# Fitting a helical minibinder to a DUF1232 domain-containing protein

The surface covered on this target, a DUF1232 domain-containing protein from the Bacteroidota/Chlorobiota group, combined a highly charged run of N-terminal helices and loops with a more hydrophobic helix end and loop from later in the chain.

Target sequence: MGNYGRSEKDRQLTVDELTQGIAPEDEDEILDLVDRKLAERRRKHPIRTLLSDVGLLTRMVRDRTFSLAWSSRAVILGALLYFVLPTDATPDFLPVIGYLDDTVVLGIVIRRLSAEIDNYRLHLARR

Starting binder, 63 residues: QAAIIKLLKYIIIRIYRRIKKRKAKLEAEEEDDAEEEEAIEEDVARLKLLIRIYTRDLKRQAA

This is the structural model for those sequences.
């Protein structure tokens, strides 16, 4: 019935497929690229919710005092990898087949990992 | 899995072409363009990362 239901499942499968190719060795390189893109976005056209979401996910992965299973860490890294992909290098057909901009992809991952994010916020509050 | 391999290959080729185009522009301009040099370095980093991921996905497909 709704395109959004099928499109969301397609987007989740795409994130899962990106995640499968990521190994722990890629983490620092993905985070370095994220840092550079965040700095650029903050200077030009900051979208507060997008930058806040990216920052949160980056902090969760980098915080060595917070326990995060690899499966959750890999999903976060997959979303961050998607965030650093250049828009002019991606195929023109991506929006047609359900690939959306960074805000939607991050929103899907934030909802998917809501329990882990709640735990991280409690982790920070106990400091 | 076959779809993500094709997507990664497409992106890798386009980033590579963009690097070549930017290097040619930098050379033709004769002089300093630190912003363009930084953009090239970022694209090279993206390319290296994507090639590694693409290679892993290819190995997984072949198994």
């Amino acid at each position: 019935m709704g395109n959004y239901g099928r499109s969301e499942k397609d987007r989740q499968l795409t994130v899962d497929e990106l995640t499968q190719g990521i190994a722990p060795e890629d983490e620092d390189e993905i985070l370095d690229l994220v840092d550079r893109k965040l700095a650029e976005r903050r200077r030009k056209h900051p979208i507060r919710t997008l930058l806040s979401d990216v920052g949160l996910l980056t902090r969760m992965v980098r915080d060595r005092t917070f326990s995060l299973a690899w499966s959750s860490r890999a999903v976060i890294l997959g979303a961050l990898l998607y965030f650093v992909l250049p828009t002019d290098a991606t195929p023109d057909f991506l929006p047609v087949i359900g690939y959306l901009d960074d805000t939607v992809v991050l929103g899907i991952v934030i909802r998917r990992l809501s329990a882990e994010i709640d735990n991280y916020r409690l982790h920070l509050a106990r400091r | 899995q076959a779809a993500i391999i094709k997507l990664l290959k497409y992106i890798i080729i386009r980033i590579y072409r963009r690097i070549k185009k930017r290097k040619a522009k930098l050379e033709a301009e004769e002089e300093d363009d630190a912003e363009e040099e930084e953009a090239i370095e970022e694209d090279v980093a993206r390319l290296k990362l994507l090639i590694r991921i693409y290679t892993r996905d290819l190995k997984r497909q072949a198994a």

Every structure and every effect on binding below came from computation, with no experiment behind it. All mutations were in the binder, and target residues are labelled as such. Each variant was compared with the parent sequence, meaning the best design up to that point.

## Helix 2 and the target's central surface

The first variant combined K21->R in helix 1 with E42->T and R46->T in helix 2. The starting binder could not be placed reliably, so the old residues had no assignable partners. The mutations rendered the binder more potent in the prediction, and this became the parent sequence. R21 formed a salt bridge with target D88, T42 lay against target R36, and T46 grazed target L33, V84 and L85. Threonine plausibly suited that hydrophobic patch better than a long, charged arginine, though no mutation was tested alone.

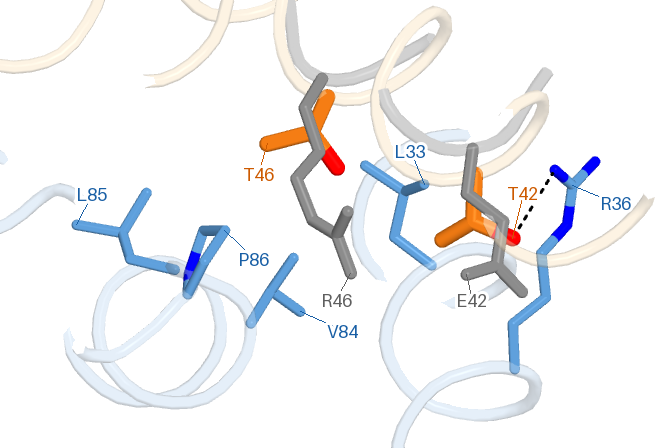
R46->T and E42->T beside target L33, R36, V84 and L85, with old side chains gray, new ones orange and target residues blue. In every panel, a dashed line is a polar contact in that particular model; the text goes by what most predictions agree on, which may be fewer bonds.

Next came A3->R and R52->Y. A3 had brushed target E17, while R52 had formed salt bridges with target D26 and E29. The predicted effect was much weaker binding. No reliable pose remained, perhaps because tyrosine could not replace a positive charge facing this acidic patch.

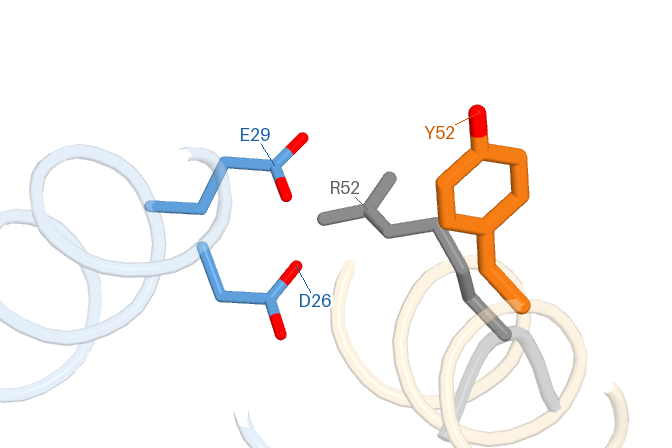
R52->Y laid onto the earlier pose, near target D26 and E29.

T42->E, L50->Y and D57->N followed. T42 had rested on target R36, L50 on target L81 and L85, and D57 only lightly on target Q20 and G21. The computed binding outlook was negative, and the binder's placement became uncertain. Tyrosine may have crowded the target leucines, and the chance to pair E42 with target R36 did not rescue the combination.

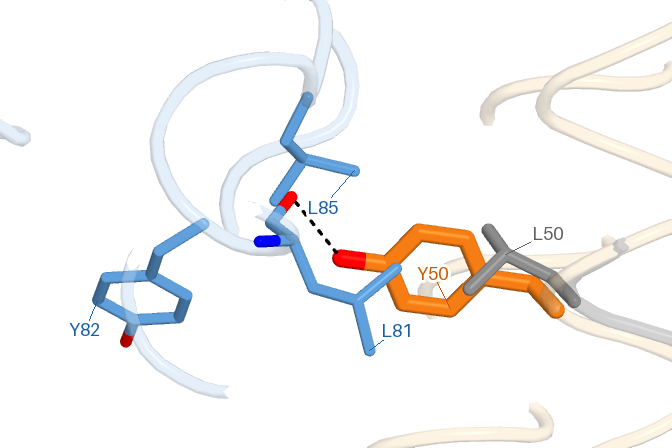
L50->Y beside target L81, Y82 and L85.

I53->S and R60->Y replaced an isoleucine lying against target G21 and an arginine hydrogen-bonded to the backbone of target Q20. As a variant of the parent sequence, this was modelled as a far weaker binder, with no dependable pose. Glycine leaves room for a neighbour's hydrophobic side chain, and serine was probably too small and polar to fill it.

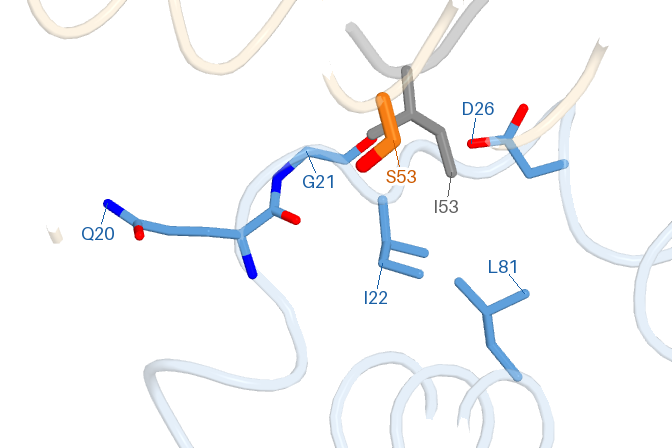
I53->S beside target Q20, G21 and I22.

E35->S, R52->Q and R60->V altered a glancing contact with target R43, the salt bridges to target D26 and E29, and the bond to target Q20, respectively. The calculation pointed to a large impairment and left the pose unresolved. Glutamine is polar but uncharged, which again suggested a role for charge at position 52, although R60 was lost too.

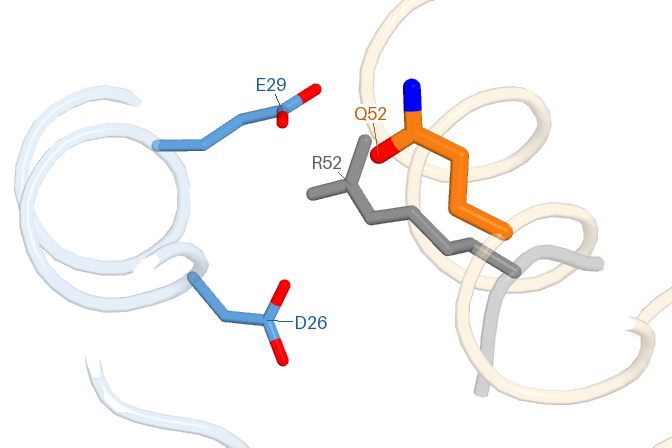
R52->Q beside target D26 and E29.

L49->I, R56->Y and D57->E came together. L49 had leaned on target D26, R56 had paired with that aspartate while bonding to the backbone of target G21, and D57 had skimmed target Q20 and G21. Applied to this binder, the set was predicted to be highly detrimental. No settled pose emerged. Tyrosine could hardly do both of arginine's jobs, and isoleucine's branching may also have fitted poorly.

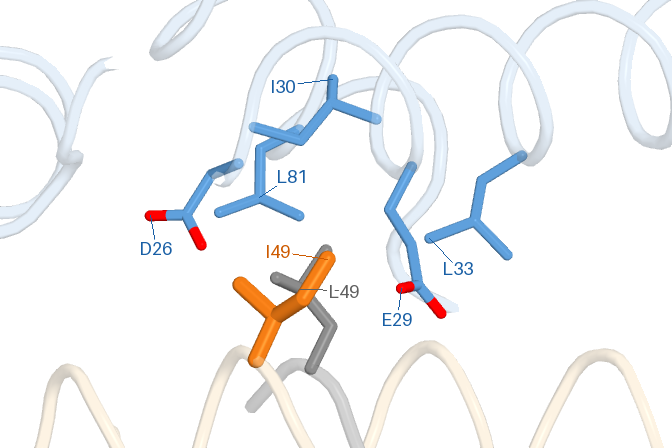
L49->I among target D26, E29, I30 and L33.

## Both helices, the target loop and the acidic patch

With R18->K, T42->D and R52->Y, the contacts in play were R18's with target P86 and D88, including a salt bridge, T42's with target R36, and R52's with the acidic patch. The mutations left the binder far less potent in the model and without a clear position. R52->Y, shared with an earlier losing variant, was a reasonable but unproven suspect.

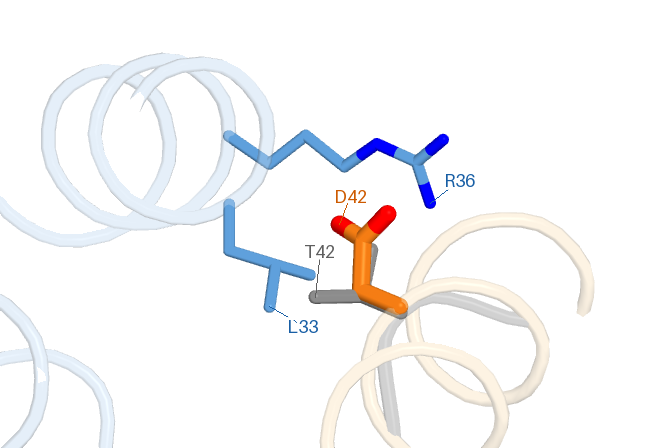
T42->D laid onto the earlier pose, near target L33 and R36.

L7->R, Y10->F and L49->A changed residues that had rested, respectively, on target P91, target T90 and P91, and target D26. The expected effect was that binding became much weaker. The complex could not be modelled with confidence; charging one leucine position and truncating another may have removed too much nonpolar contact.

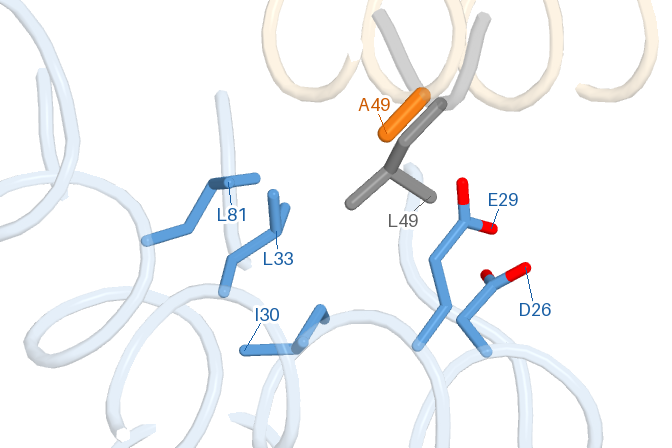
L49->A among target D26, E29, I30 and L33.

A3->L and R56->K replaced the alanine near target E17 and the arginine linking target G21 and D26. The predicted outlook for binding was negative. L3 settled against target E17, and K56 kept the salt bridge to target D26 but lost the backbone bond to target G21. Charge alone seemed insufficient, as arginine's broad guanidinium group can span partners that lysine cannot.

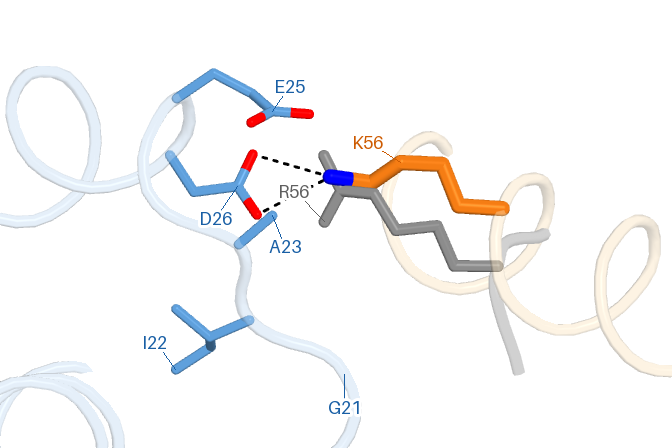
R56->K beside target G21, E25 and D26.

A3->P and R18->Y changed the same alanine, along with the arginine that lay on target P86 and paired with target D88. This variant was predicted to be a far stronger binder and became the parent sequence. P3 still only brushed target E17, and Y18 lay on target P86 without the salt bridge. Elsewhere, binder R22 and E36 gained salt bridges to target E40 and K44, respectively, and binder A39 met target E40, while several contacts lapsed, including R52's bridge to target D26. Aromatic rings stack well on proline, making Y18 an attractive explanation, but P3 may have contributed.

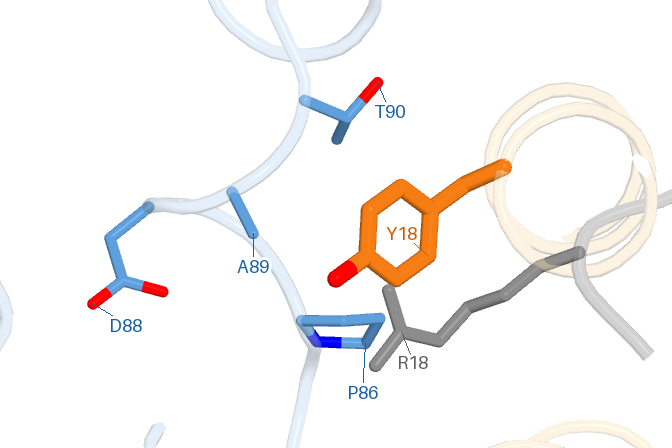
R18->Y beside target P86, D88, A89 and T90.

## The edges of the interface

L7->I, E35->N and R56->Q came next. L7 had now been touching target T14 and E17, E35 had paired with target R43, and R56 had engaged target G21, E25 and D26. On this target, the prediction was a probable impairment. I7 retained only target E17, N35 touched target R43 without a salt bridge, and Q56 had no lasting partner. Given the lysine result, losing R56 seemed the likeliest cause.

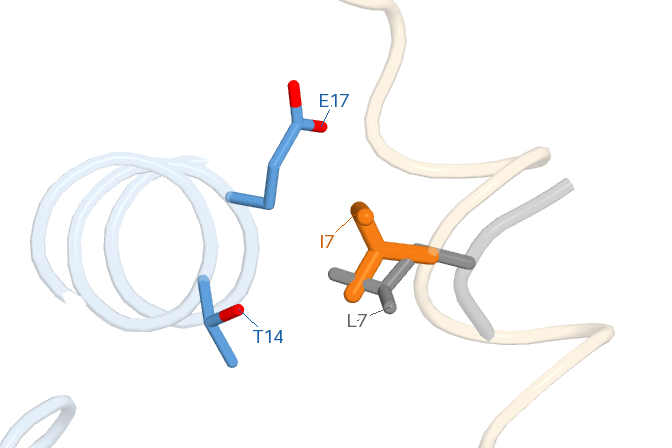
L7->I beside target T14 and E17.

I11->A, R21->K and E35->F replaced a residue grazing target L85, one that by now had no steady partner, and the glutamate paired with target R43. Together they were predicted to be neutral for binding and were not kept. A11 and K21 made no stable contacts, while F35 lay along target E40 and R43. That packing may have offset the lost salt bridges, which included binder E36's to target K44.

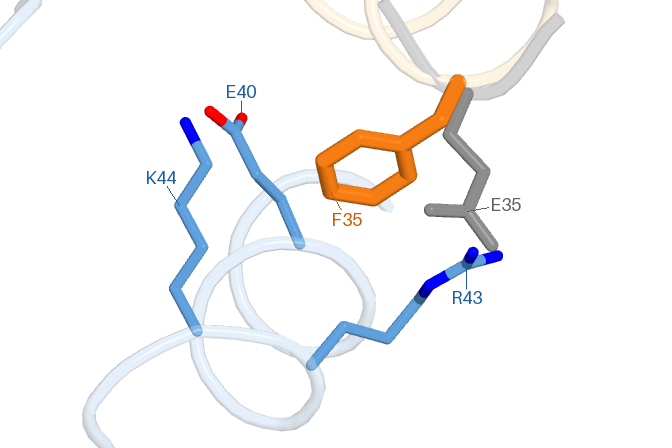
E35->F beside target E40, R43 and K44.

L8->A, R14->D and D57->S involved a faint contact with target L18, a salt bridge to target D92, and a faint contact with target G21. They rendered the modelled binder neither more nor less potent, so the parent sequence stayed. D14 hydrogen-bonded to target Y99, and binder L7 and Y10 reached target I97. Helix 1 apparently absorbed the charge reversal by finding other partners.

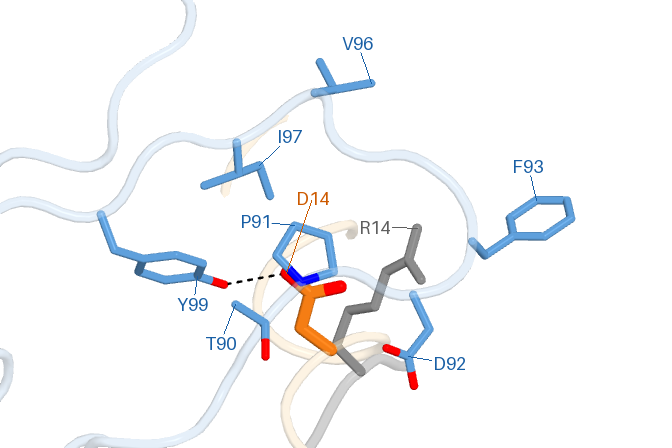
R14->D near target D92, I97 and Y99.

## Helix 1 and the target's N-terminal segment

Before I4->L, I11->T and T55->D, I4 had sat on target E17, I11 had grazed target L85, and T55 had lacked a steady partner. The predicted effect was stronger binding, and all three mutations entered the parent sequence. The pose shifted: L4 covered target E17 and Q20, T11 and L7 met target L13, and Y10 reached target E8 and K9, while L50 left target L81. D55 stayed out of contact, so the gain probably came from reseating helix 1.

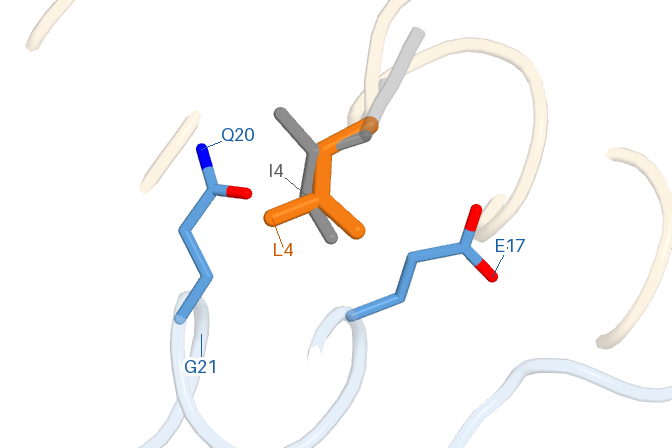
I4->L near target E17, Q20 and G21, with the old binder laid onto the new pose.

L4->I, T11->I and I15->V changed the residues on target E17 and Q20, target L13, and target P86. The computed outlook was negative. I4 kept only target E17, I11 returned to target L85, and V15 touched target P86 and A89. Binder Y10 lost target E8 and K9, and R14 lost its bond to target Q12. Since D55 remained, this supported a role for L4 and T11, with V15 as a confounder.

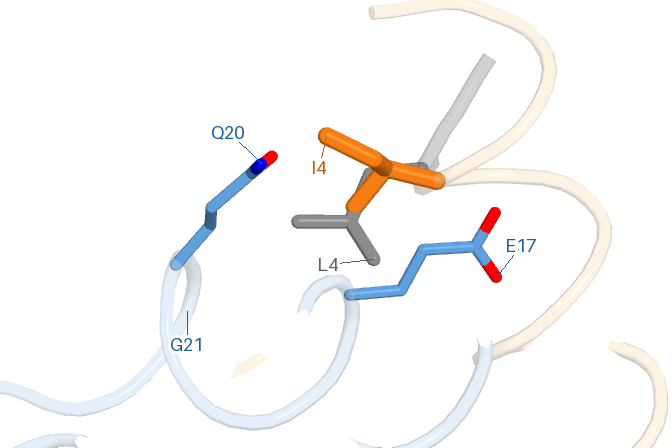
L4->I beside target E17, Q20 and G21.

L4->V and Y18->R replaced the leucine on target E17 and Q20 and the tyrosine on target P86 and D88. Relative to the parent sequence, this was a far weaker binder by prediction. V4 reached only target E17, and although R18 regained its salt bridge to target D88, the pose moved and binder L7 and Y10 lost target L13, E8 and K9. Packing along helix 1 appeared to matter more than that charge pair.

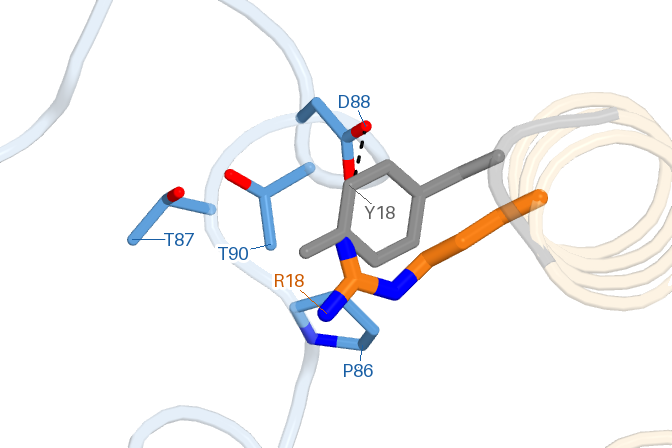
Y18->R beside target P86, T87 and D88.

## The target's basic helix and hydrophobic patch

E35->S and E41->L removed glutamates that had paired with target R43 and skimmed target R36. The calculation called this a probable wash, and neither was kept. S35 only grazed target R43, while L41 made a backbone hydrogen bond to target R36. As with F35, the salt bridge to target R43 looked dispensable.

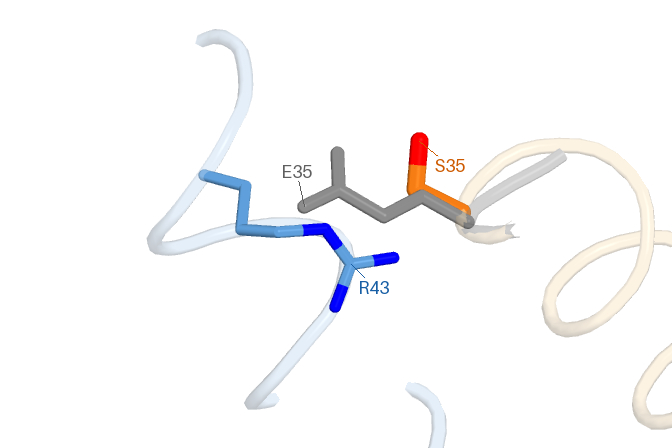
E35->S beside target R43.

I15->V, A45->T and L50->H followed. I15 had rested on target P86, A45 lightly on target E29, L33 and R36, and L50 on target L85. Applied together, they were predicted to be strongly detrimental. V15 kept target P86, T45 met target L33, and H50 contacted target L81 and L85, bonding to the former's backbone. However, the pose shifted, and binder L4 and L7 lost contacts. Bulkier or more polar residues here may have tilted helix 1 out of place.

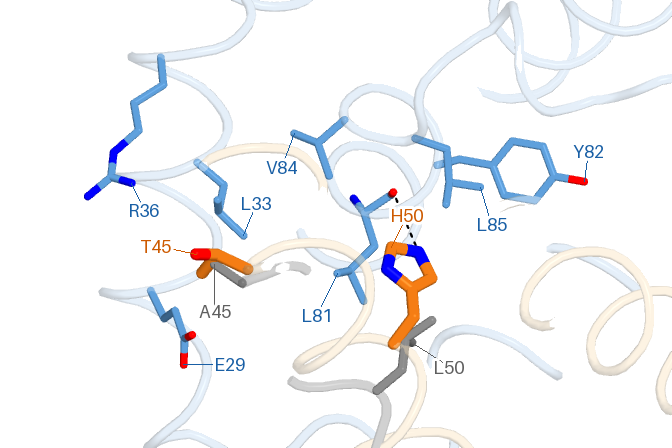
L50->H and A45->T near target L33, R36, L81 and L85.

Q1->W, R14->L and T46->I changed a residue brushing target R11, an arginine hydrogen-bonded to target Q12 and the backbone of target K9 and R11, and a threonine on target V84 and L85. They rendered the binder far less potent in the prediction. W1 found no steady partner, L14 turned to target D92, F93 and V96, and I46 lay on target L33 and V84. Binder L4, L7 and Y10 all lost contacts. R14 had been replaceable in the earlier pose, but in this one its hydrogen bonds may have anchored helix 1.

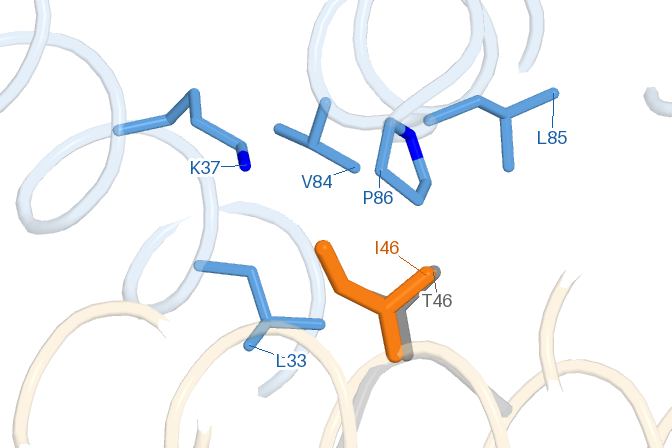
T46->I among target L33, K37, V84 and L85.

## The interface as a whole

The best design was the variant that introduced I4->L, I11->T and T55->D, on top of A3->P, R18->Y, K21->R, E42->T and R46->T. It had a confidently modelled interface and was predicted to bind far better than the start.

Final sequence: QAPLIKLLKYTIIRIYRYIKRRKAKLEAEEEDDAEEEEAIETDVATLKLLIRIYDRDLKRQAA

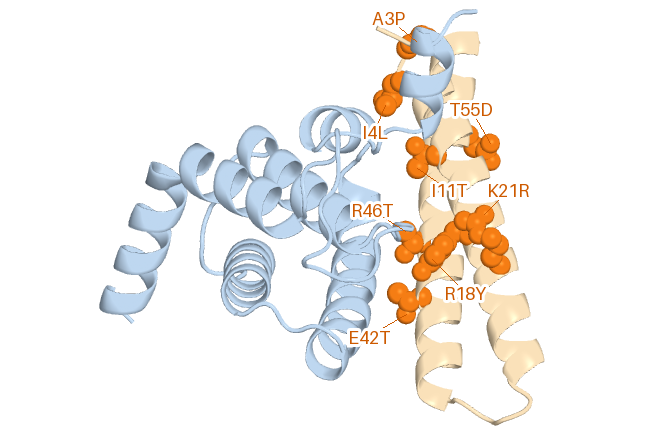
The final complex, with the target pale blue, the binder pale orange and side chains that differ from the start as orange spheres.

Because mutations always came in groups, preferences at single positions remained inferences. On helix 1, the predictions favored leucines at 4 and 7 and threonine at 11 against target L13, E17 and Q20, with Y10 and a hydrogen-bonding R14 along the target's N-terminal segment. They also favored an aromatic Y18 on target P86.

On helix 2, they favored arginines at 52 and 56 facing target E25, D26 and E29, aliphatic side chains at 49, 50 and 53, and compact threonines at 42 and 46. Binder R21, R22, E36 and D43 supplied further salt bridges, while position 35 tolerated quite different side chains.

The changes to avoid, by these predictions, were replacing R52 or R56 (even with lysine at 56), putting β-branched residues at 4 or rings at 50, shrinking 49 or 53, and gaining a local contact at the cost of pulling helix 1 off the target's N-terminal segment.